Student: A tryptophan stands out in this site, among proline-rich loops and basic side chains. The target is a putative restriction endonuclease domain-containing protein from Myxococcota: MPFQRENSPIPIPPPGEDELPYDDGEPMESERHRAQMDMLIEVLKLFWRDRDDVFVAGNMAIYFSELQAKKNDFRGPDVFVVLDTNRRERKSWVVWQEDGRTPDVVIELLSESTEAVDRGEKMRVYAKLLRVPEYYLFDPFSGAFEAYALDRATRSYVPVPPEANGDVVSACLGLRLGVRHGTYLGLEADWLRWLDAKGRVLPTAEEQARAAEEQARAAGDEAKRLAARLAAYERHFGPLPGGSSD

The starting design is a 64-residue minibinder: MSRYDDLKIVQFYYTKEDGEVYFDTEESREGFEEFLELLGLDDYKELGLEDLDEDEAHLSIFFI

Predicted starting complex, target first:
């Protein structure tokens, strides 16, 4: 049968971003989960601040079908990255408004209440319907970290073994992920961190600011020390020779 | 090779009035059947189409 019959009413087009729910009102599992999510998102946004061709978000719904929205209040992954797109602000990721584009990377932060879903239904949706190339699971409290790569032929995930030090390569991003101990926003924990291709940690804005302050303090101390030496020299020998030649 | 090079675009519309799903192409019909299989659904009626307004036809577009 033809899709449209003569004299059939014109179908209502699928809803756009402004017509779809985007907020389910559910809080993050813990302060640690929220901080870990925020760290992963903010570090990438800082690192890629001069790029216009990537999108990074978390706790944002991904719609692959309008019927999905009617059946449940599904929330999106804790962190996701879409390549070869733009930085346009979005309330949700609406696949049929994005030319079929889906996340290239998804990270779920495990909790007792979500672990079964993250390993079951969500994992199947990410692999089979969204075709997400890289899927990562991290437990912010236990430090358990798992990586999966999509097998496109089967639309299923295959575990990715870590490197000897526990780090995992993100082929999609040209980065690495690894667990590092440290303090972030006043919380001391084992954090999942983005690393560059050489395994160096990509810094948070907090860490960059601290490093810059320490560098400025050290430079100020050196300047004071040199000024004292100059003053001592000039007191003994007079002004520096040759300082105003030609 | 883009991971989108073999992407199928499935377009269909449906009405609550007669509970029928209509396709404009055989490719869309085949893609829709694959979509149901990927979700583990036996019938499109399990998608909750009964929640649509009675007198309206709706277009759905998705990618697999």
């Amino acid at each position: 049968m033809p899709f449209q019959r003569e004299n059939s009413p014109i179908p209502i087009p699928p809803p756009g971003e402004d017509e779809l729910p985007y907020d389910d009102g559910e809080p993050m599992e813990s302060e640690r989960h929220r901080a870990q999510m925020d760290m992963l998102i903010e570090v990438l946004k800082l690192f890629w601040r001069d790029r216009d061709d990537v999108f990074v978000a978390g706790n944002m719904a991904i719609y692959f079908s309008e019927l999905q929205a009617k059946k449940n209040d599904f929330r999106g992954p804790d962190v996701f990255v879409v390549l070869d797109t733009n930085r346009r602000e979005r309330k949700s990721w609406v696949v049929w408004q994005e030319d079929g584009r889906t996340p290239d990377v998804v990270i779920e932060l495990l909790s007792e209440s979500t672990e079964a879903v993250d390993r079951g239904e969500k994992m199947r949706v990410y692999a089979k319907l969204l075709r997400v190339p890289e899927y990562y699971l991290f437990d912010p409290f236990s430090g358990a970290f798992e990586a999966y790569a999509l097998d496109r032929a089967t639309r299923s995930y295959v575990p990715v073994p870590p490197e000897a030090n526990g780090d995992v390569v993100s082929a999609c991003l040209g980065l690495r992920l690894g667990v590092r101990h440290g303090t972030y926003l006043g919380l001391e924990a084992d954090w999942l961190r983005w690393l560059d291709a050489k395994g160096r940690v990509l810094p948070t804005a907090e860490e960059q600011a601290r490093a810059a302050e320490e560098q400025a303090r050290a430079a100020g101390d050196e300047a004071k020390r040199l000024a004292a030496r100059l003053a001592a020299y000039e007191r003994h020998f007079g002004p520096l020779p040759g300082g105003s030649s030609d | 090779m883009s991971r989108y090079d073999d992407l199928k675009i499935v377009q269909f519309y449906y009405t609550k009035e007669d509970g029928e799903v209509y396709f404009d192409t055989e490719e869309s019909r085949e893609g829709f059947e694959e979509f149901l299989e990927l979700l583990g659904l036996d019938d499109y009626k399990e998608l909750g189409l009964e929640d649509l307004d009675e007198d309206e036809a709706h277009l759905s577009i998705f990618f697999i």

How do we judge mutations to the binder?

Tutor: Each round is compared with the incumbent, the best design so far. All structures and binding outcomes here are computed, not measured.

Student: What does S2K+L38R+D51L do? L38 rests against target K128 and L129, while S2 and D51 only graze target R152 and K70.

Tutor: Predicted affinity decreases sharply, and no reliable pose emerges. Arginine beside a target lysine may be repelled, though any of the mutations could be responsible.

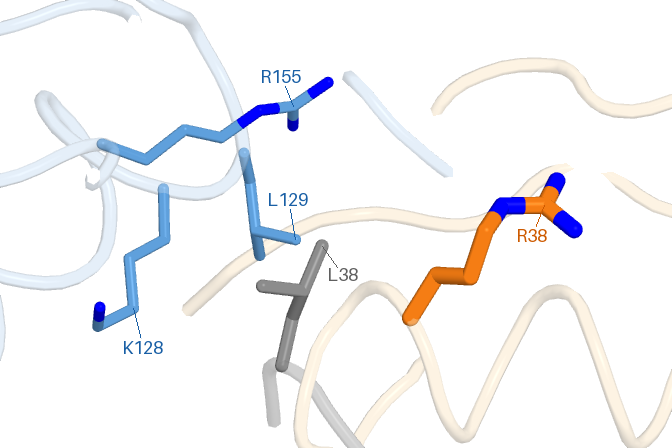
L38R near target K128, L129 and R155, with the old side chain gray, the new one orange and target residues blue. Each close-up shows one of several predicted models, with close polar atoms joined by dashes; only those that persist from model to model count as bonds in the text.

Student: And R3V+Y13H+F62I? R3 hydrogen-bonds to target T102, P103 and R131 and forms a salt bridge with D104. Y13 contacts target F3 and P11; F62 brushes target F64.

Tutor: Predicted binding is weaker, with the placement uncertain. Valine lacks arginine's charge and hydrogen-bond donors, which plausibly contributes.

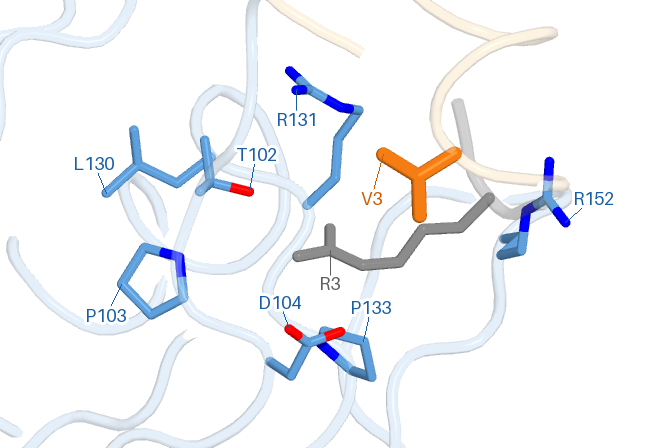
R3V near target T102, P103, D104 and R131.

Student: What about R3M+D24S? That changes the same arginine, plus an aspartate that skims target F3.

Tutor: This is a much poorer predicted binder, again without a dependable pose. Methionine is long but cannot supply those polar bonds either. Both rounds suggest arginine matters, though neither isolates it.

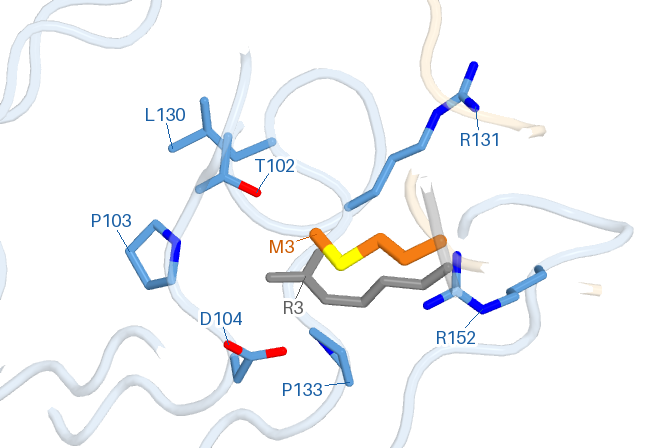
R3M near target T102, P103, D104 and R131.

Student: In S2E+F12E, S2 is at the edge of target R152, and F12 has no consistent target contact.

Tutor: The modelled interface deteriorates badly, leaving no trustworthy pose. Contacts don't explain it; perhaps F12 supports the binder's own fold.

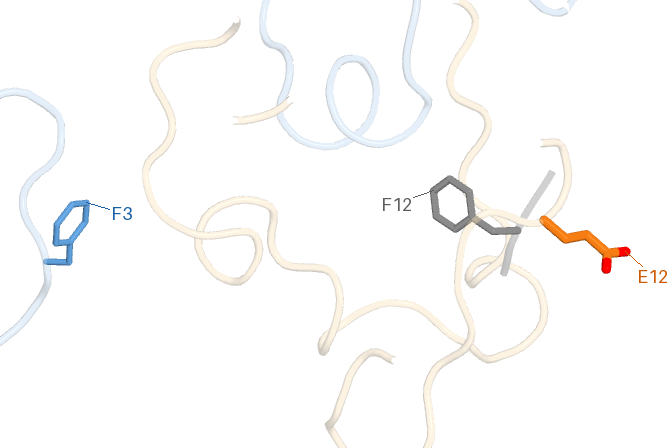
F12E near target F3.

Student: How about H58Q+S60H, in the binder's third strand? H58 lies against target I12, and S60 just reaches target E66.

Tutor: Predicted affinity increases, making this the incumbent. Q58 hydrogen-bonds to the backbone of target I10 and I12, while H60 bonds to target I12, S65 and E66 and leans on P14. The binder also shifts, so the gain may reflect its new seating as well as those bonds.

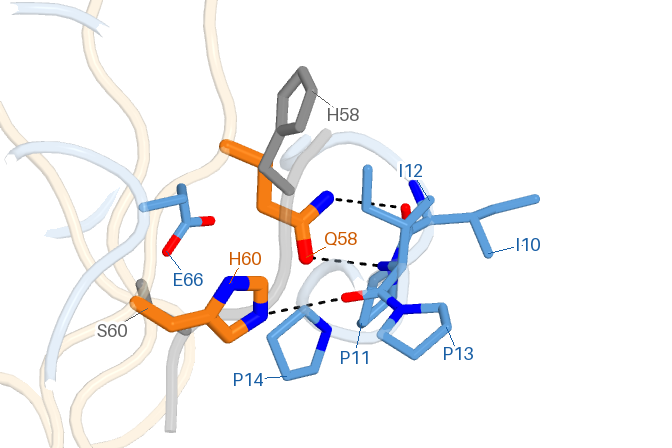
H58Q+S60H near target I10, P11, I12, P14 and E66.

Student: From there, L47E+I64Q? L47 makes a backbone hydrogen bond with target K71. I64 nestles against target L130 and R131, with backbone bonds to L129 and R155.

Tutor: Predicted binding is far weaker. The pose moves, E47 has no lasting contact, and Q64 loses target L129 and L130. New salt bridges to target K70 and K71 form elsewhere, but apparently cannot make up for replacing these hydrophobic residues.

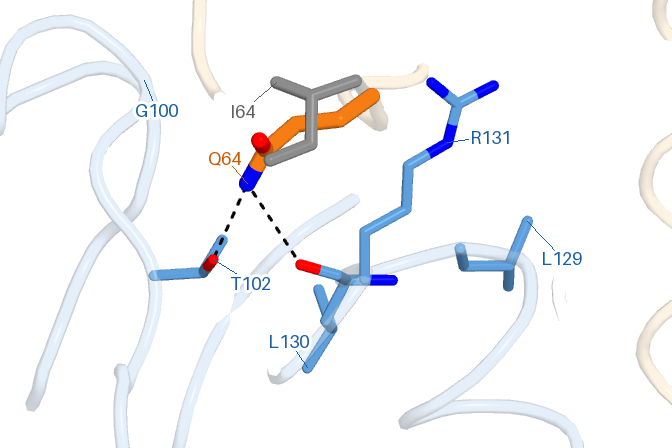
I64Q near target L129, L130 and R131.

Student: Next is E54L+F62D. E54 pairs with target K70. F62 now sits against target P14 and the tryptophan, W96, and bonds backbone to backbone with target F64.

Tutor: Predicted affinity decreases steeply, and the pose becomes unreliable. Aspartate probably suits that nonpolar patch poorly, but leucine also forfeits a salt bridge.

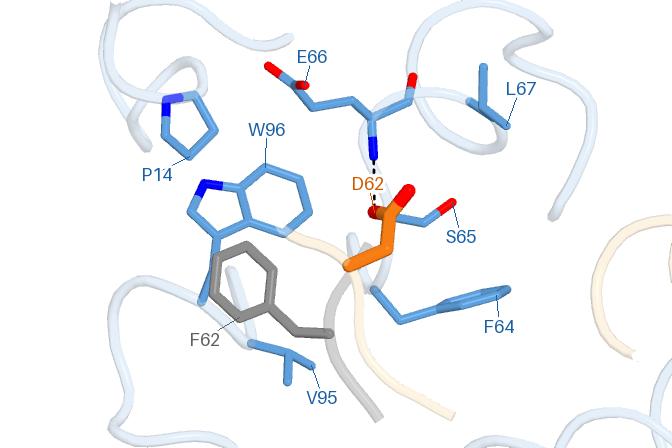
F62D near target P14, F64 and W96.

Student: And D24Q+I61N? D24 hydrogen-bonds to target S8, while I61 lightly touches target F64 and S65.

Tutor: The variant is a far poorer predicted binder, with no settled placement. The S8 bond may matter, or asparagine, which is less suited to strands than isoleucine, may unsettle the fold.

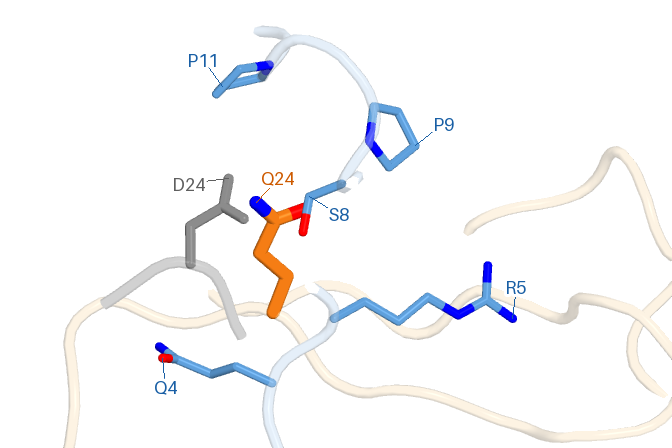
D24Q near target R5, S8 and P9.

Student: What about D18E alone? D18 forms a salt bridge with target R5.

Tutor: The modelled interface improves, and E18 is carried forward. The salt bridge remains, so the contacts show no obvious cause. Glutamate's extra methylene may let it reach the arginine more comfortably.

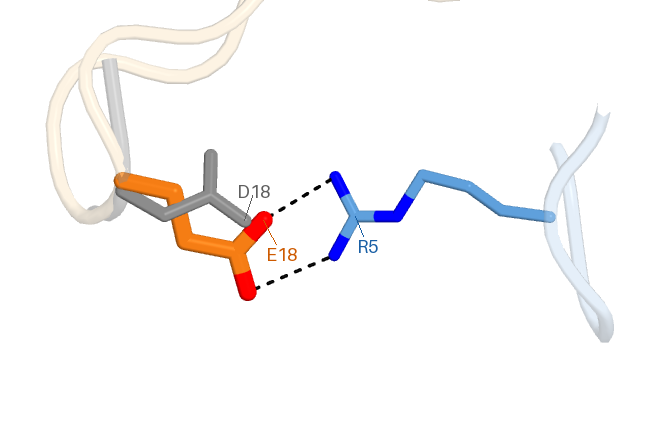
D18E beside target R5.

Student: Then L7E+R29N+Q58F? L7 contacts target G100, R29 lies on target F3, and Q58 bonds to the backbone of target I10 and I12.

Tutor: Predicted binding is much weaker, and no convincing pose is found. Phenylalanine cannot make those bonds, but the charge at 7 or the shorter side chain at 29 could equally be responsible.

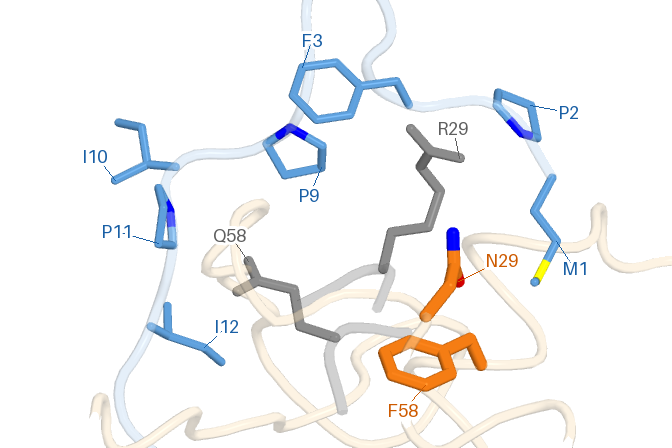
R29N+Q58F near target F3, I10, P11 and I12.

Student: What of Q58K+H60S? Both old residues bond to target I12, and H60 also engages target P14, S65 and E66.

Tutor: Predicted affinity is about the same, so the incumbent stays. K58 only brushes target E66, and S60 retains backbone bonds to target S65 and E66. The side-chain contacts of Q58 and H60 therefore look dispensable here, as does E18's salt bridge, which also disappears.

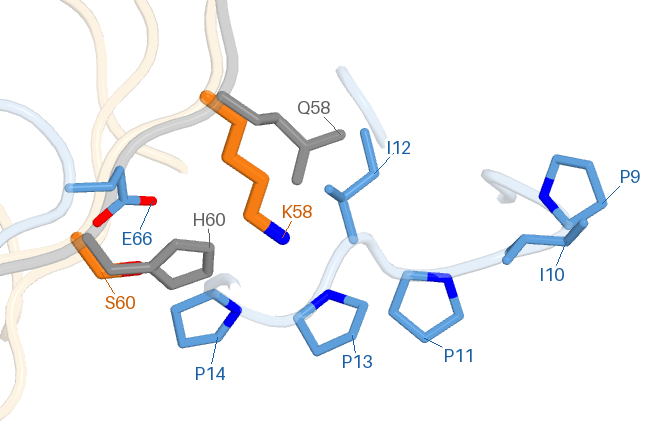
Q58K+H60S near target I10, I12, P14 and E66.

Student: And L47Y, at the leucine with a backbone bond to target K71?

Tutor: The modelled interface deteriorates severely, with no credible pose. A backbone bond alone doesn't explain that. Tyrosine may be too bulky or polar for this loop, and the earlier glutamate variant also fits a preference for leucine.

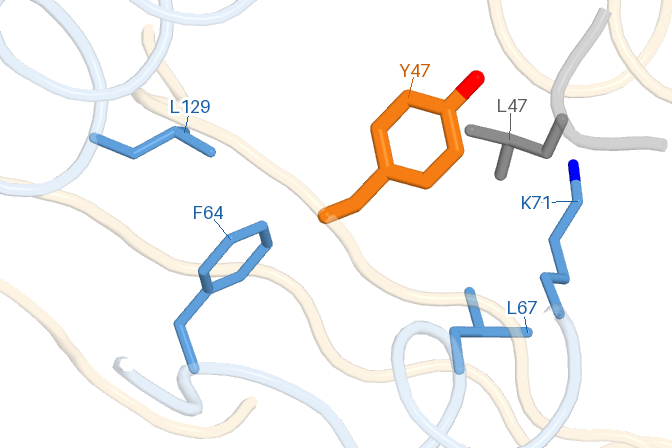
L47Y near target F64, L67, K71 and L129.

Student: Y22R+E26Y+E33K comes next. Y22 contacts target P2, R5 and S8; E26 touches target F3, and E33 target M1.

Tutor: Predicted affinity decreases greatly. The binder shifts, and although Y26 still meets target F3, R22 and K33 make no stable contact. Added positive charge near target R5 may hurt, as may losing the ring at 22.

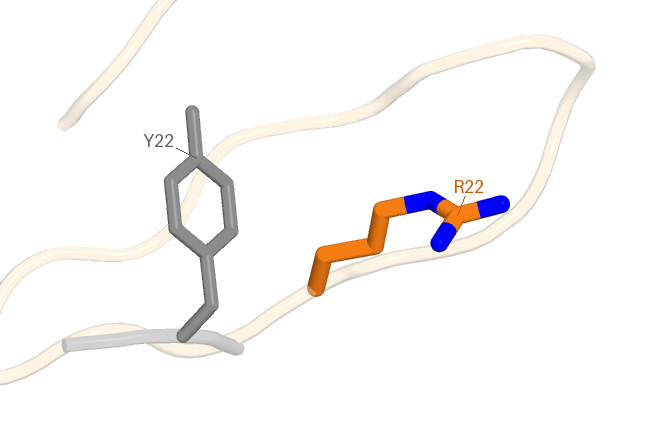
Y22R, with no target residue close enough to be drawn.

Student: What does E50S do? E50 has no regular partner on the target.

Tutor: Predicted binding is essentially unchanged, and E50 is kept. Serine finds no partner either, suggesting this loop position contributes little.

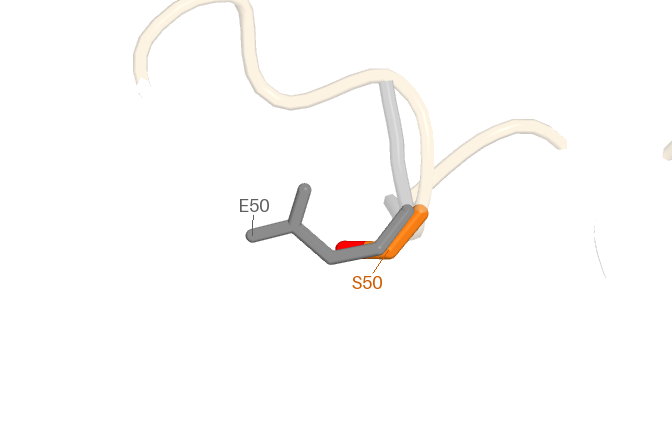
E50S, with no target residue near enough to show.

Student: And E18Q+F63Q? E18 pairs with target R5, and F63 rests on target L129.

Tutor: That gives a substantially poorer predicted binder. Q18 scarcely reaches target R5, and Q63 has no persistent contact. Since the salt bridge vanishes harmlessly in Q58K+H60S, I suspect the lost hydrophobic contact, but that is unproven.

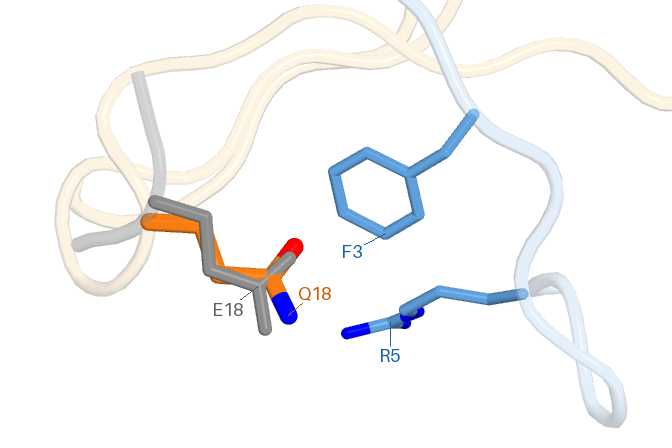
E18Q near target F3 and R5.

Student: How about F12W+E26K+I64V? F12 grazes target L67, E26 touches target F3, and I64 lies along target L129, L130 and R131.

Tutor: Predicted binding is dramatically weaker, and the placement is uncertain. Valine may be too short, tryptophan too large, or the charge reversal unfavorable; this round cannot separate them.

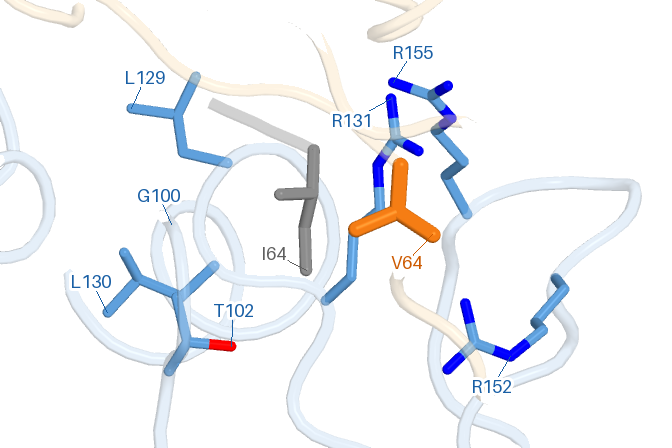
I64V near target L129, L130 and R131.

Student: And Y4F+F35Y+I64L? Y4 contacts target G100 and R101 and hydrogen-bonds to T102's backbone. F35 touches target F64 and L129, and I64 sits by target L130 and R131.

Tutor: Predicted affinity increases, and all three are kept. F4 lies against target G100, R101 and T102 without the hydrogen bond, Y35 still touches target L129, and L64 preserves isoleucine's contacts. These conservative swaps may refine the fit, but none can be credited alone.

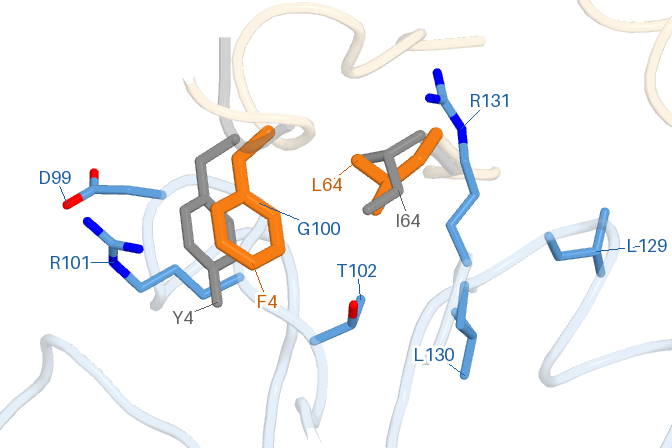
Y4F+I64L near target G100, R101, T102, L130 and R131.

Student: Which design is best overall?

Tutor: That last one, Y4F+D18E+F35Y+H58Q+S60H+I64L relative to the start. It is a far better predicted binder, with a confidently modelled interface: MSRFDDLKIVQFYYTKEEGEVYFDTEESREGFEEYLELLGLDDYKELGLEDLDEDEAQLHIFFL

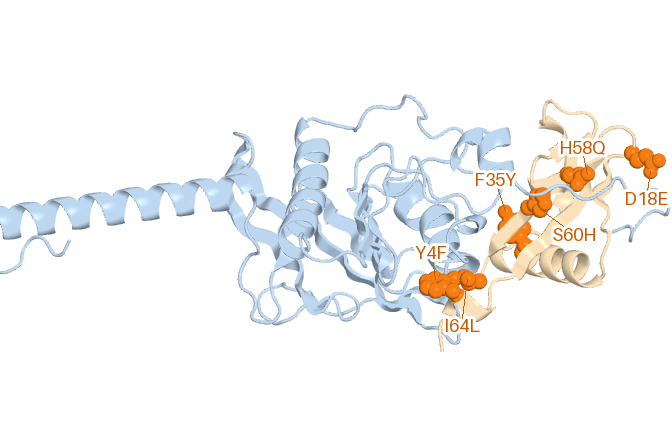
The final complex, with the target pale blue, the binder pale orange and side chains that differ from the start as orange spheres.

Student: So what does this target want from a binder?

Tutor: The predictions favor a third strand that hydrogen-bonds along target S65, E66 and F64, with binder F62 against target P14 and W96. They favor hydrophobic or aromatic side chains at binder 35, 38, 63 and 64 around target L129 and L130, and leucine at 47. Binder position 3 appears to need arginine for target D104 and the nearby backbone, with an aromatic neighbor at 4. Near target R5, glutamate is preferred to aspartate at binder 18, alongside tyrosine at 22. Binder positions 50, 58 and 60 tolerate some polar alternatives.

The predictions argue against tyrosine at binder 47, polar or charged replacements at the hydrophobic positions, and extra positive charge facing target R5 or K128. Most of these preferences come from combined mutations, so only those for E18 and L47 rest on single changes.